Target, a polyketide cyclase from Actinomycetota: MDRCISAFVTIVTAVALAEMPGDARKEDRNMVETAGTTSIDIKVSSDAVYAILTDLTRISELSPECYKAEWEDDSAGPAVGATFRGYNQNGGQKWDMGCVVVAADPGKEWAFEVPADDGRGTTWRYEIESTDNGCRVTESFDAPILDGEFFQKMNRHKLLLENIDRTLLNLKAVAEA

Starting design, a 77-residue minibinder: MKLTILEQIRLFKKQAKKQMKNAKPKRKKQYEKMLAYLDKLEEIAKKDPDALPISKEELKMKLFIFMFGGKTSFKLE

A model of the two together, with the target as the first chain:
């Protein structure tokens, strides 16, 4: 699992596909949505899901475009303040992104931030709650960069909402396999 | 929404300049390379959009990668 990969895949895919006939010519100026959330029930323990989410060696099971992700520090593990980098390829494009862990609570919470140049980084968060039959996983993003006119005209908020839905479906498939 | 490639370039430059003000020195250099690239594309597009060496879709992909913190190349052929 890699929030950066998932967001990038959606952004890249959306760029290739997202010149949709526009009904977003004029946005509501009262509020621009820059956050989103979705949930899924998974029939394995919360500890099992957390282990998958934090195991960077398994990222290629979750993402067709991420071929490698690795920790950048000596601790080599999921801890607040740790950094990792994802390496991606699609359609002749290669790129990499750095992430900083902001929450790492086994079986309960996993979150990281993609830093931004203006200090308004994007935070991706997984919250895991045990249930009678496994767990309920909630994924959310907080992406202030989406208030930018470029992203508003491309309707990127909707595409990120679709991305977190797909990410949770992939997580479920991997976990329950 | 449908933007021409020229409108896309101008809008992206506007947002990029705002973000560059807070970038660290190494990242600021990357912005400068990207903006210089877009200046060249803008000059070509003003004269003849069909002469651009990159498609509208390929340019959008590069710009989104860059703005979300990714590293990608900005070079004319």
């Amino acid at each position: 699992m890699d929030r950066c990969i998932s967001a990038f895949v959606t952004i890249v895919t959306a760029v290739a596909l997202a010149e949709m006939p526009g009904d977003a010519r004029k946005e509501d100026r009262n509020m621009v949505e820059t956050a989103g959330t979705t949930s899924i029930d998974i029939k394995v323990s919360s500890d099992a899901v957390y282990a998958i989410l934090t195991d960077l060696t398994r990222i290629s099971e979750l993402s067709p475009e991420c071929y490698k992700a690795e920790w950048e520090d000596d601790s080599a593990g999921p801890a607040v303040g740790a950094t990792f980098r994802g390496y991606n390829q699609n359609g002749g494009q290669k790129w990499d992104m750095g992430c900083v862990v902001v929450a790492a609570d086994p079986g309960k919470e996993w979150a990281f931030e993609v830093p931004a140049d203006d200090g308004r980084g994007t935070t991706w968060r997984y919250e895991i709650e045990s249930t009678d039959n496994g767990c309920r996983v909630t994924e959310s993003f907080d992406a202030p960069i989406l208030d930018g006119e470029f992203f508003q005209k491309m309707n990127r908020h909707k595409l990120l909402l679709e991305n977190i839905d797909r990410t949770l479906l992939n997580l479920k498939a991997v976990a329950e396999a | 929404m449908k933007l021409t490639i020229l409108e896309q370039i101008r809008l992206f430059k506007k947002q990029a300049k705002k973000q560059m003000k807070n970038a660290k020195p190494k990242r600021k250099k990357q912005y400068e390379k990207m903006l210089a690239y877009l200046d060249k594309l803008e000059e070509i597009a003003k004269k003849d959009p069909d002469a651009l060496p990159i498609s509208k879709e390929e340019l959008k992909m590069k710009l989104f990668i860059f703005m979300f913190g990714g590293k990608t190349s900005f070079k004319l052929e």

The site has a largely hydrophobic helical patch (target Ile145, Phe150, Phe151 and Met154, flanked by Glu149 and Lys153), strands around target Gln93 and Trp95, and an acidic loop bearing target Asp117 and Asp118. Every structure here, and every gain, loss or lack of effect, is a computational estimate rather than a measurement.

Each variant is built on and compared with the incumbent, the best design so far. Residues belong to the binder unless marked as the target's.

Q: What do Leu11Ala, Arg27Tyr and Tyr31Gln do together?

A: Predicted binding is reduced, and no reliable pose emerges. In the starting design, Leu11 in helix 1 rests against target Glu149, Phe150 and Lys153. From helix 2, Arg27 forms a salt bridge and Tyr31 a hydrogen bond with target Asp117. Disturbing any of these could be responsible.

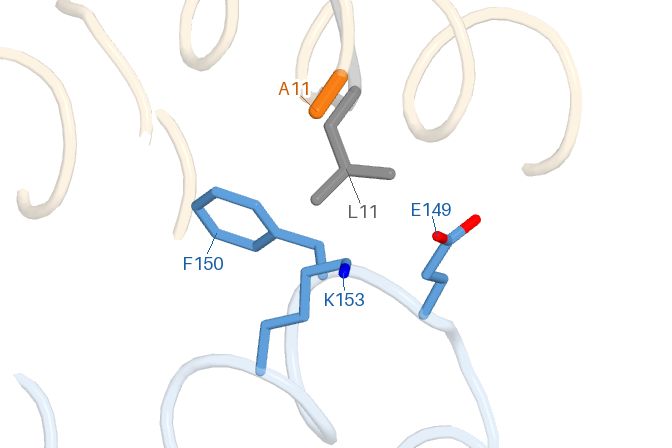
Leu11Ala beside target Glu149, Phe150 and Lys153, with the old side chain gray, the new one orange and target residues blue. The close-ups each come from a single predicted structure, whose polar contacts are dashed; only those that persist from model to model count as bonds in the text.

Q: How about Lys2Glu, Gln15Glu and Gln19Arg?

A: This variant outperforms in silico and becomes the incumbent. Gln19, in helix 1, only grazed target Ile145; the longer, positive arginine hydrogen-bonds to that residue's backbone and pairs with target Asp147. Position 15 moves its hydrogen bond from the backbone of target Phe150 to that of Glu149. Position 2 makes no lasting contact. The credit cannot yet be divided.

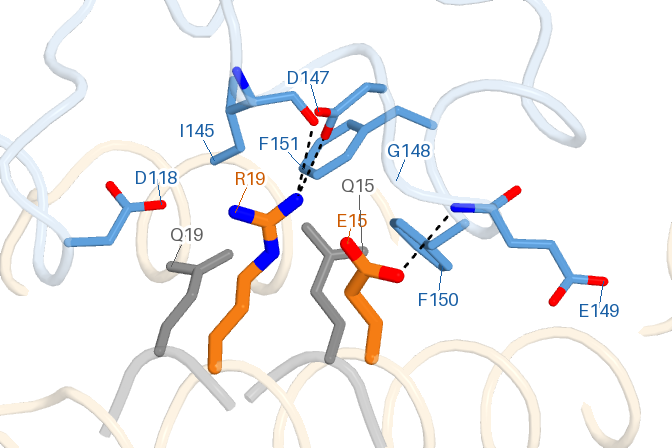
Gln15Glu and Gln19Arg near target Ile145, Asp147, Glu149 and Phe150.

Q: What happens with Gly70Asn?

A: The swap is predicted to diminish binding. Gly70, in the loop after helix 3, brushes target Asp96 and Met97. The variant has no dependable pose, so contacts cannot explain the loss.

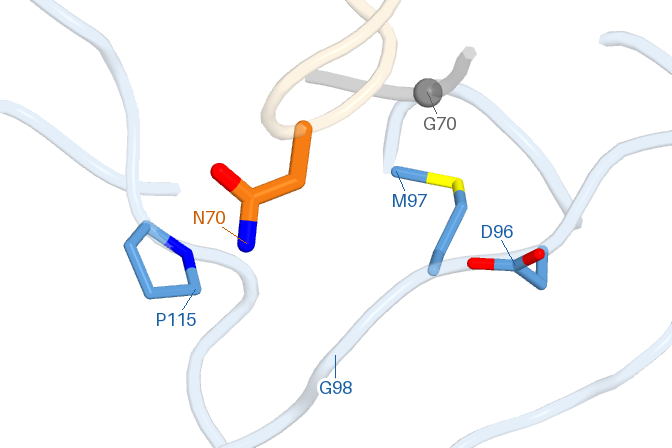
Gly70Asn near target Asp96 and Met97.

Q: And Leu11Met, Arg19Gln and Thr72Asp?

A: They underperform in silico, again without a trustworthy pose. Together they alter the leucine against target Phe150, remove the charge paired with target Asp147, and make a loop residue near target Gln93 and Lys94 acidic.

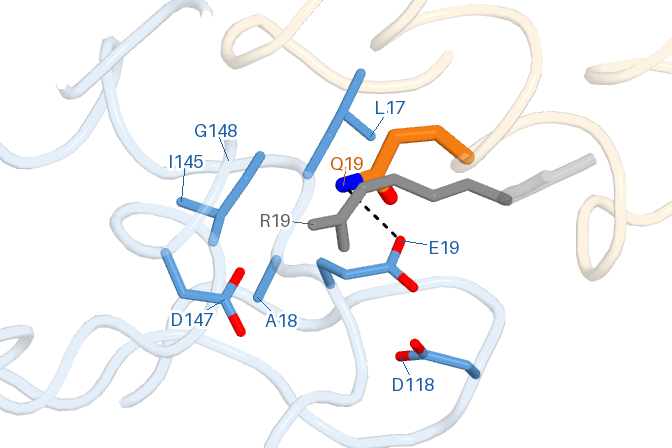
Arg19Gln with target Asp118, Ile145 and Asp147.

Q: What does Arg19Gln do alone?

A: It is predicted to destabilize the complex. Glutamine gives up the hydrogen bond to target Ile145 and the salt bridge to target Asp147. Arg27 also loses its bridge to target Asp117, although Lys24 gains contact there. Arginine's reach and charge seem to suit this acidic neighborhood.

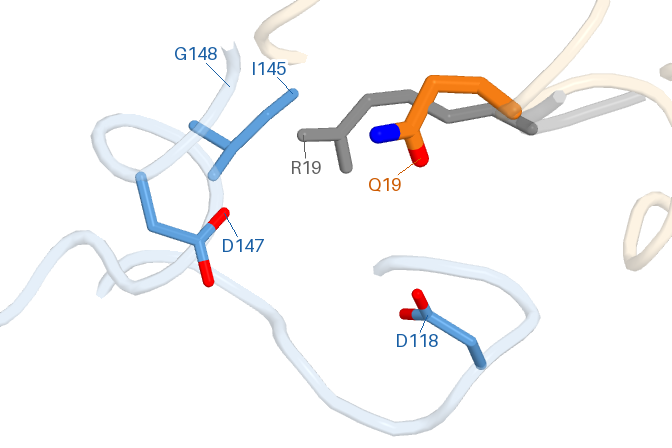
Arg19Gln near target Asp118, Ile145 and Asp147.

Q: What follows from Phe12Gly, in helix 1?

A: Predicted binding is improved, and the swap is kept. Phe12 lay against target Phe150, which glycine scarcely reaches. Met67 now meets that ring, Glu15 meets target Phe151, and Asn22 meets target Asp118. Removing bulk may let the neighbors settle closer, despite glycine's usual cost to a helix.

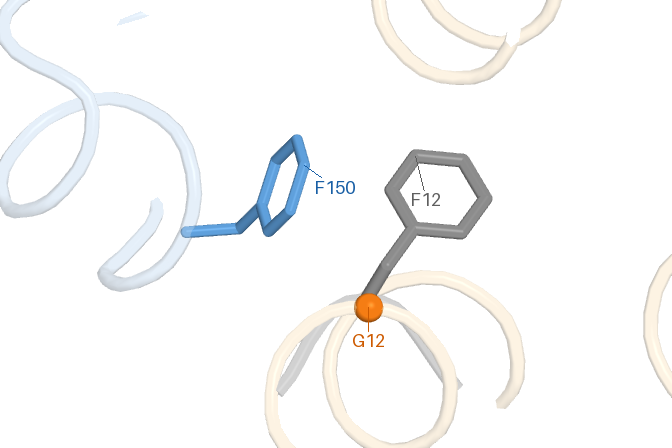
Phe12Gly beside target Phe150.

Q: How does Gln8Leu, in the same helix, fare?

A: It is predicted to boost binding and joins the incumbent. Both side chains touch target Met154, but nonpolar leucine is plausibly the better partner for methionine. Met61 gains contact with target Gln93 and Phe68 with target Thr122, while Glu15 loses its hydrogen bond to the target backbone.

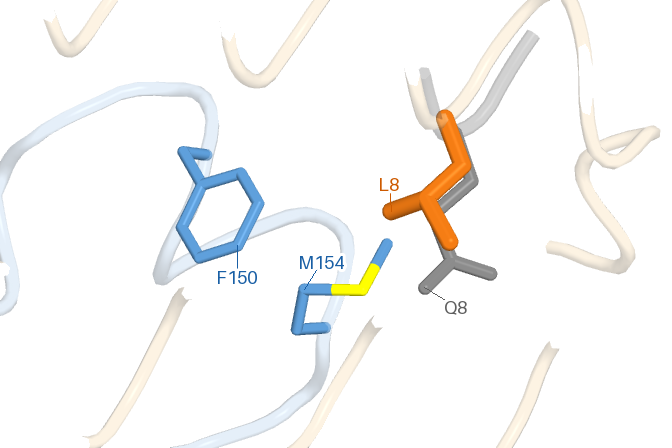
Gln8Leu near target Phe150 and Met154.

Q: What if Glu15Gln restores the starting residue?

A: Predicted binding is sharply reduced. Glutamate lies against target Phe150 and Phe151, while glutamine keeps only Phe150. The side chains are similar in size, so charge may matter, but no salt bridge accounts for so large an effect.

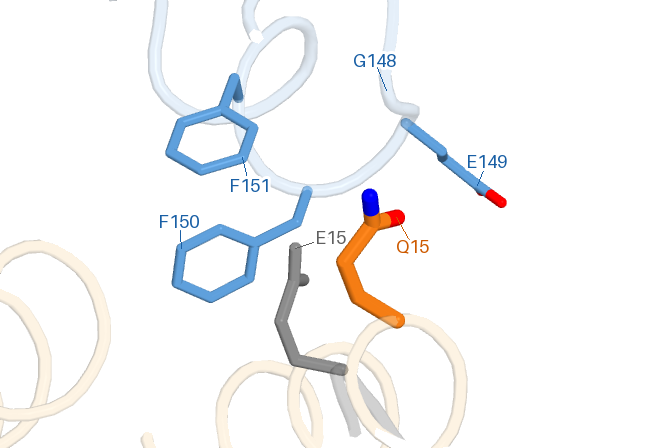
Glu15Gln beside target Phe150 and Phe151.

Q: Where do Leu11Asp, Gly12Ser and Arg19Pro lead?

A: The variant underperforms badly in silico. Asp11 forms a salt bridge with target Lys153 and Ser12 touches target Phe150, but Lys14 loses its bridge to target Glu149. Arginine's pairing at position 19, by now with target Asp118, disappears too, and proline may distort helix 1. A new salt bridge does not guarantee a better design.

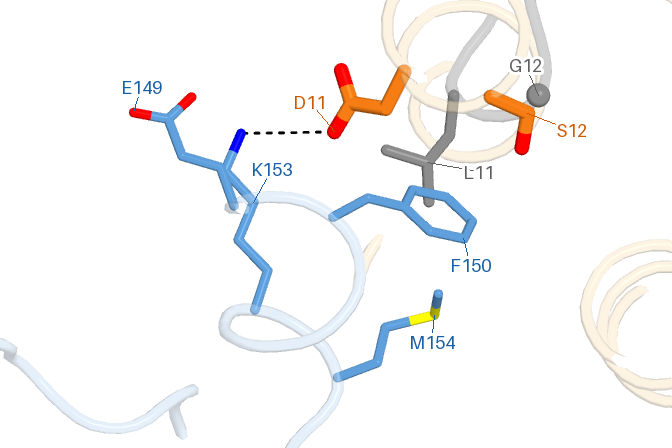
Leu11Asp and Gly12Ser near target Glu149, Phe150 and Lys153.

Q: What about Leu3Met, Glu57Leu and Met67Phe?

A: They are predicted to destabilize the complex greatly. Met3 reaches target Lys153 and Met154 more fully than leucine did, and position 57 stays out of contact. Phe67, in helix 3, adds target Phe151 to methionine's contact with Phe150. However, Glu15 loses target Phe151, and Arg19 its bridge to target Asp118.

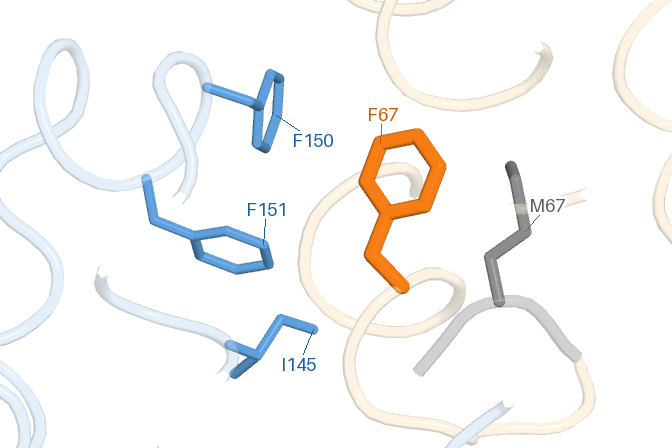
Met67Phe near target Ile145, Phe150 and Phe151.

Q: And Met67Phe by itself?

A: Predicted binding is reduced, though less severely. Again the new ring touches both target phenylalanines while Glu15 loses target Phe151. Flexible methionine may share this patch more easily than a rigid ring does.

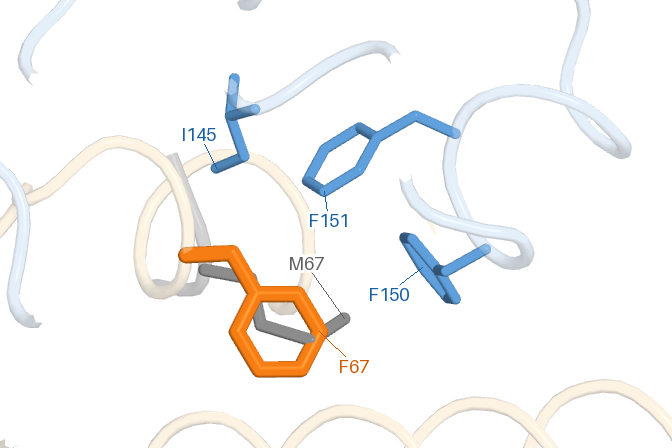
Met67Phe beside target Phe150 and Phe151.

Q: What comes of pairing Leu52Ile with Gly70Asn?

A: The pair is predicted to stabilize the complex and is carried forward. The pose shifts: where glycine skimmed target Asp96 and Met97, Asn70 lies along target Pro115 to Asp117, hydrogen-bonding to the backbones of Pro115 and Ala116. Lys71 gains hydrogen bonds with target Arg85 and Gly98, and Phe68 reaches target Val114, while Leu8 leaves target Met154.

Loop position 52 has no steady contact before or after. Since Gly70Asn lost ground earlier, Ile52 or the swaps kept in between may be what makes this arrangement possible.

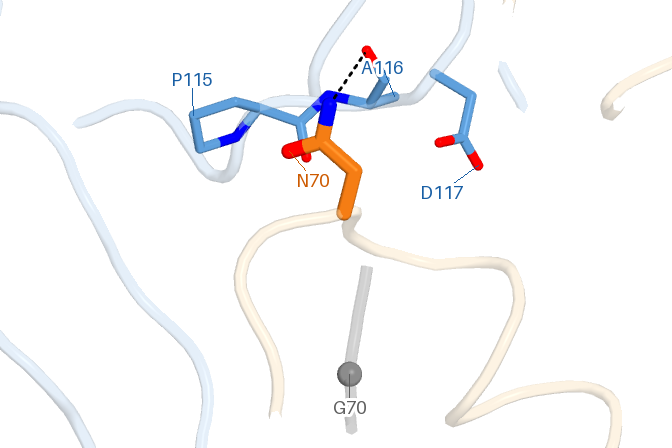
Gly70Asn beside target Pro115, Ala116 and Asp117.

Q: What does Phe74Lys do in the same loop as Asn70?

A: It is predicted to diminish binding steeply. Phe74 rests on target Gln93 and Trp95, whereas lysine merely grazes target Pro115. The binder moves, and Phe68 leaves target Val114. A flexible, charged chain is probably a poor substitute for a ring against tryptophan.

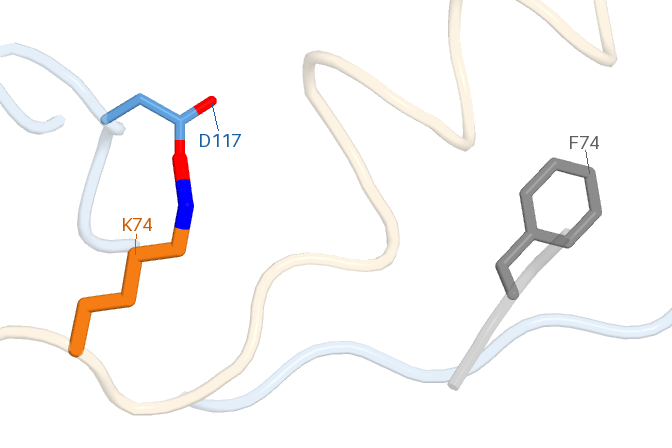
Phe74Lys with target Asp117.

Q: How do Gly12Leu, Glu15Ser and Leu63Val turn out?

A: Predicted binding is greatly reduced, with no credible pose. All three positions adjoin target Phe150. The swaps return bulk to position 12, remove the glutamate and shorten a leucine in helix 3; their separate effects are unknown.

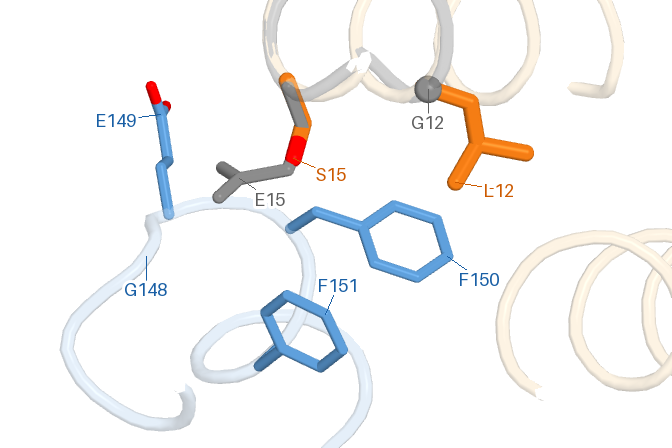
Glu15Ser and Gly12Leu near target Gly148, Phe150 and Phe151.

Q: What is the effect of Leu3Ala, near the N-terminus?

A: It underperforms by a wide margin in silico. Leu3 has no steady target contact, and alanine only brushes target Val15 and Ala16. Yet the pose changes, Phe68 leaves target Val114 and Thr122, and Asn70 loses its backbone bond to target Pro115. Local contacts do not explain why.

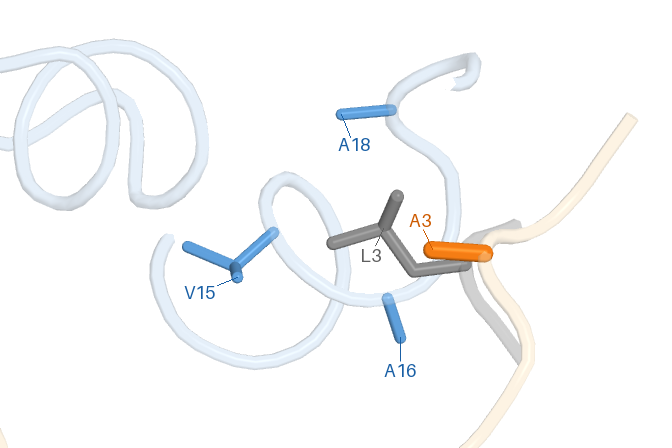
Leu3Ala with target Val15, Ala16 and Ala18.

Q: What about Asn70Val with Phe74Thr?

A: Together they are predicted to destabilize the complex severely. Val70 sits against target Trp95 and Met97, abandoning asparagine's hydrogen bonds to the target loop. Thr74 keeps none of the ring's contacts, and in the altered pose Arg19 parts from target Asp118. Either swap could drive the loss.

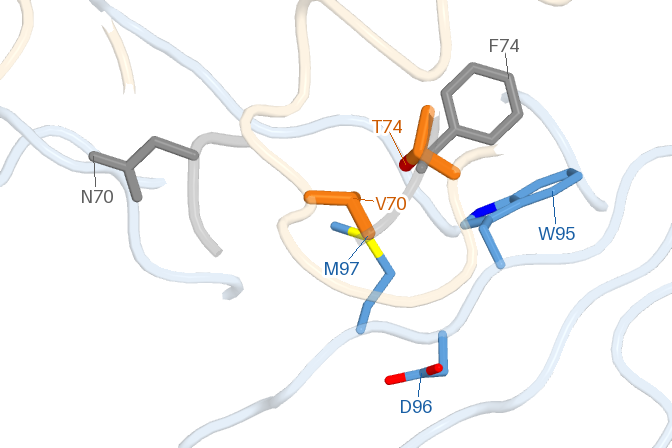
Asn70Val and Phe74Thr near target Trp95, Asp96 and Met97.

Q: How does Phe74Tyr compare?

A: Predicted binding is strongly reduced. Tyrosine keeps target Gln93 but loses target Trp95, and the binder shifts, pulling Asn70 off target Pro115. Aromatic character is apparently not enough; the added hydroxyl may be too bulky or polar here.

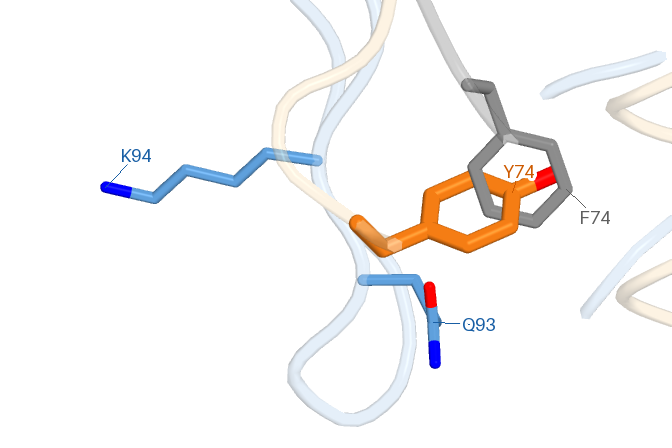
Phe74Tyr near target Gln93 and Lys94.

Q: What do Asn22Tyr and Met67Phe bring?

A: The variant underperforms in silico. Tyr22, in helix 1, adds target Asp117 to asparagine's contact with Asp118. Phe67 touches the same target phenylalanines that methionine now does, while Asn70 loses target Pro115. The result fits the earlier Met67Phe loss, but leaves tyrosine's own effect open.

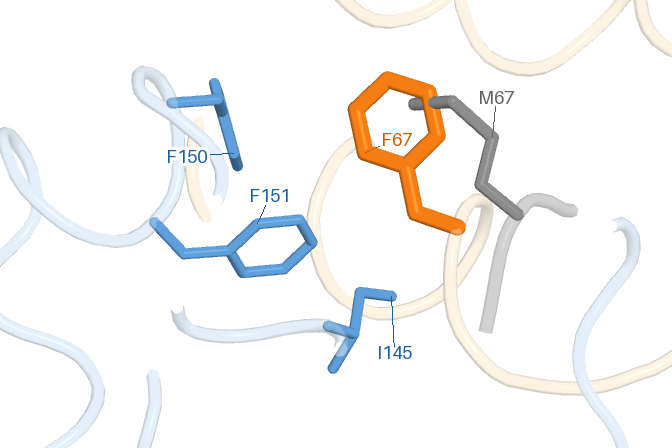
Met67Phe with target Ile145, Phe150 and Phe151.

The best design overall carries Lys2Glu, Gln8Leu, Phe12Gly, Gln15Glu, Gln19Arg, Leu52Ile and Gly70Asn. It far outperforms the start in silico, and its interface is confidently predicted.

Its sequence: MELTILELIRLGKKEAKKRMKNAKPKRKKQYEKMLAYLDKLEEIAKKDPDAIPISKEELKMKLFIFMFGNKTSFKLE

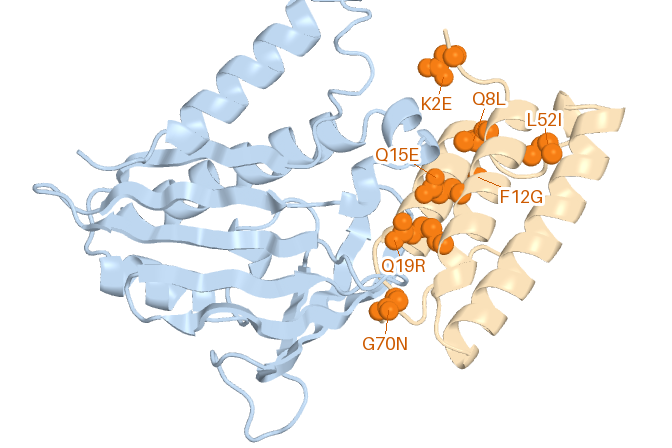
The final complex, with the target pale blue, the binder pale orange and side chains that differ from the start as orange spheres.

What does this target want? Around target Phe150 and Phe151, the predictions favor nonpolar packing from Leu11, Leu63, Phe64 and Met67, with glutamate at 15, glycine at 12 and leucine nearby at 8. For the target's acids they favor positive partners: Arg19 for Asp118, Arg27 for Asp117 and Lys14 for Glu149, with Tyr31 also hydrogen-bonding to Asp117. Of these, only Arg19 is tested alone.

Toward the target's strands, they favor Phe68 against Val114 and Thr122, Ile65 and Phe74 against Trp95, and hydrogen bonds from binder residues 70 to 73, with Asn70 favored only in the later design containing Ile52.

They disfavor phenylalanine at 12 or 67, glutamine at 15 or 19, lysine or tyrosine at 74, and alanine at 3. An added contact is a poor guide on its own, since it often comes with losses elsewhere in the modelled interface.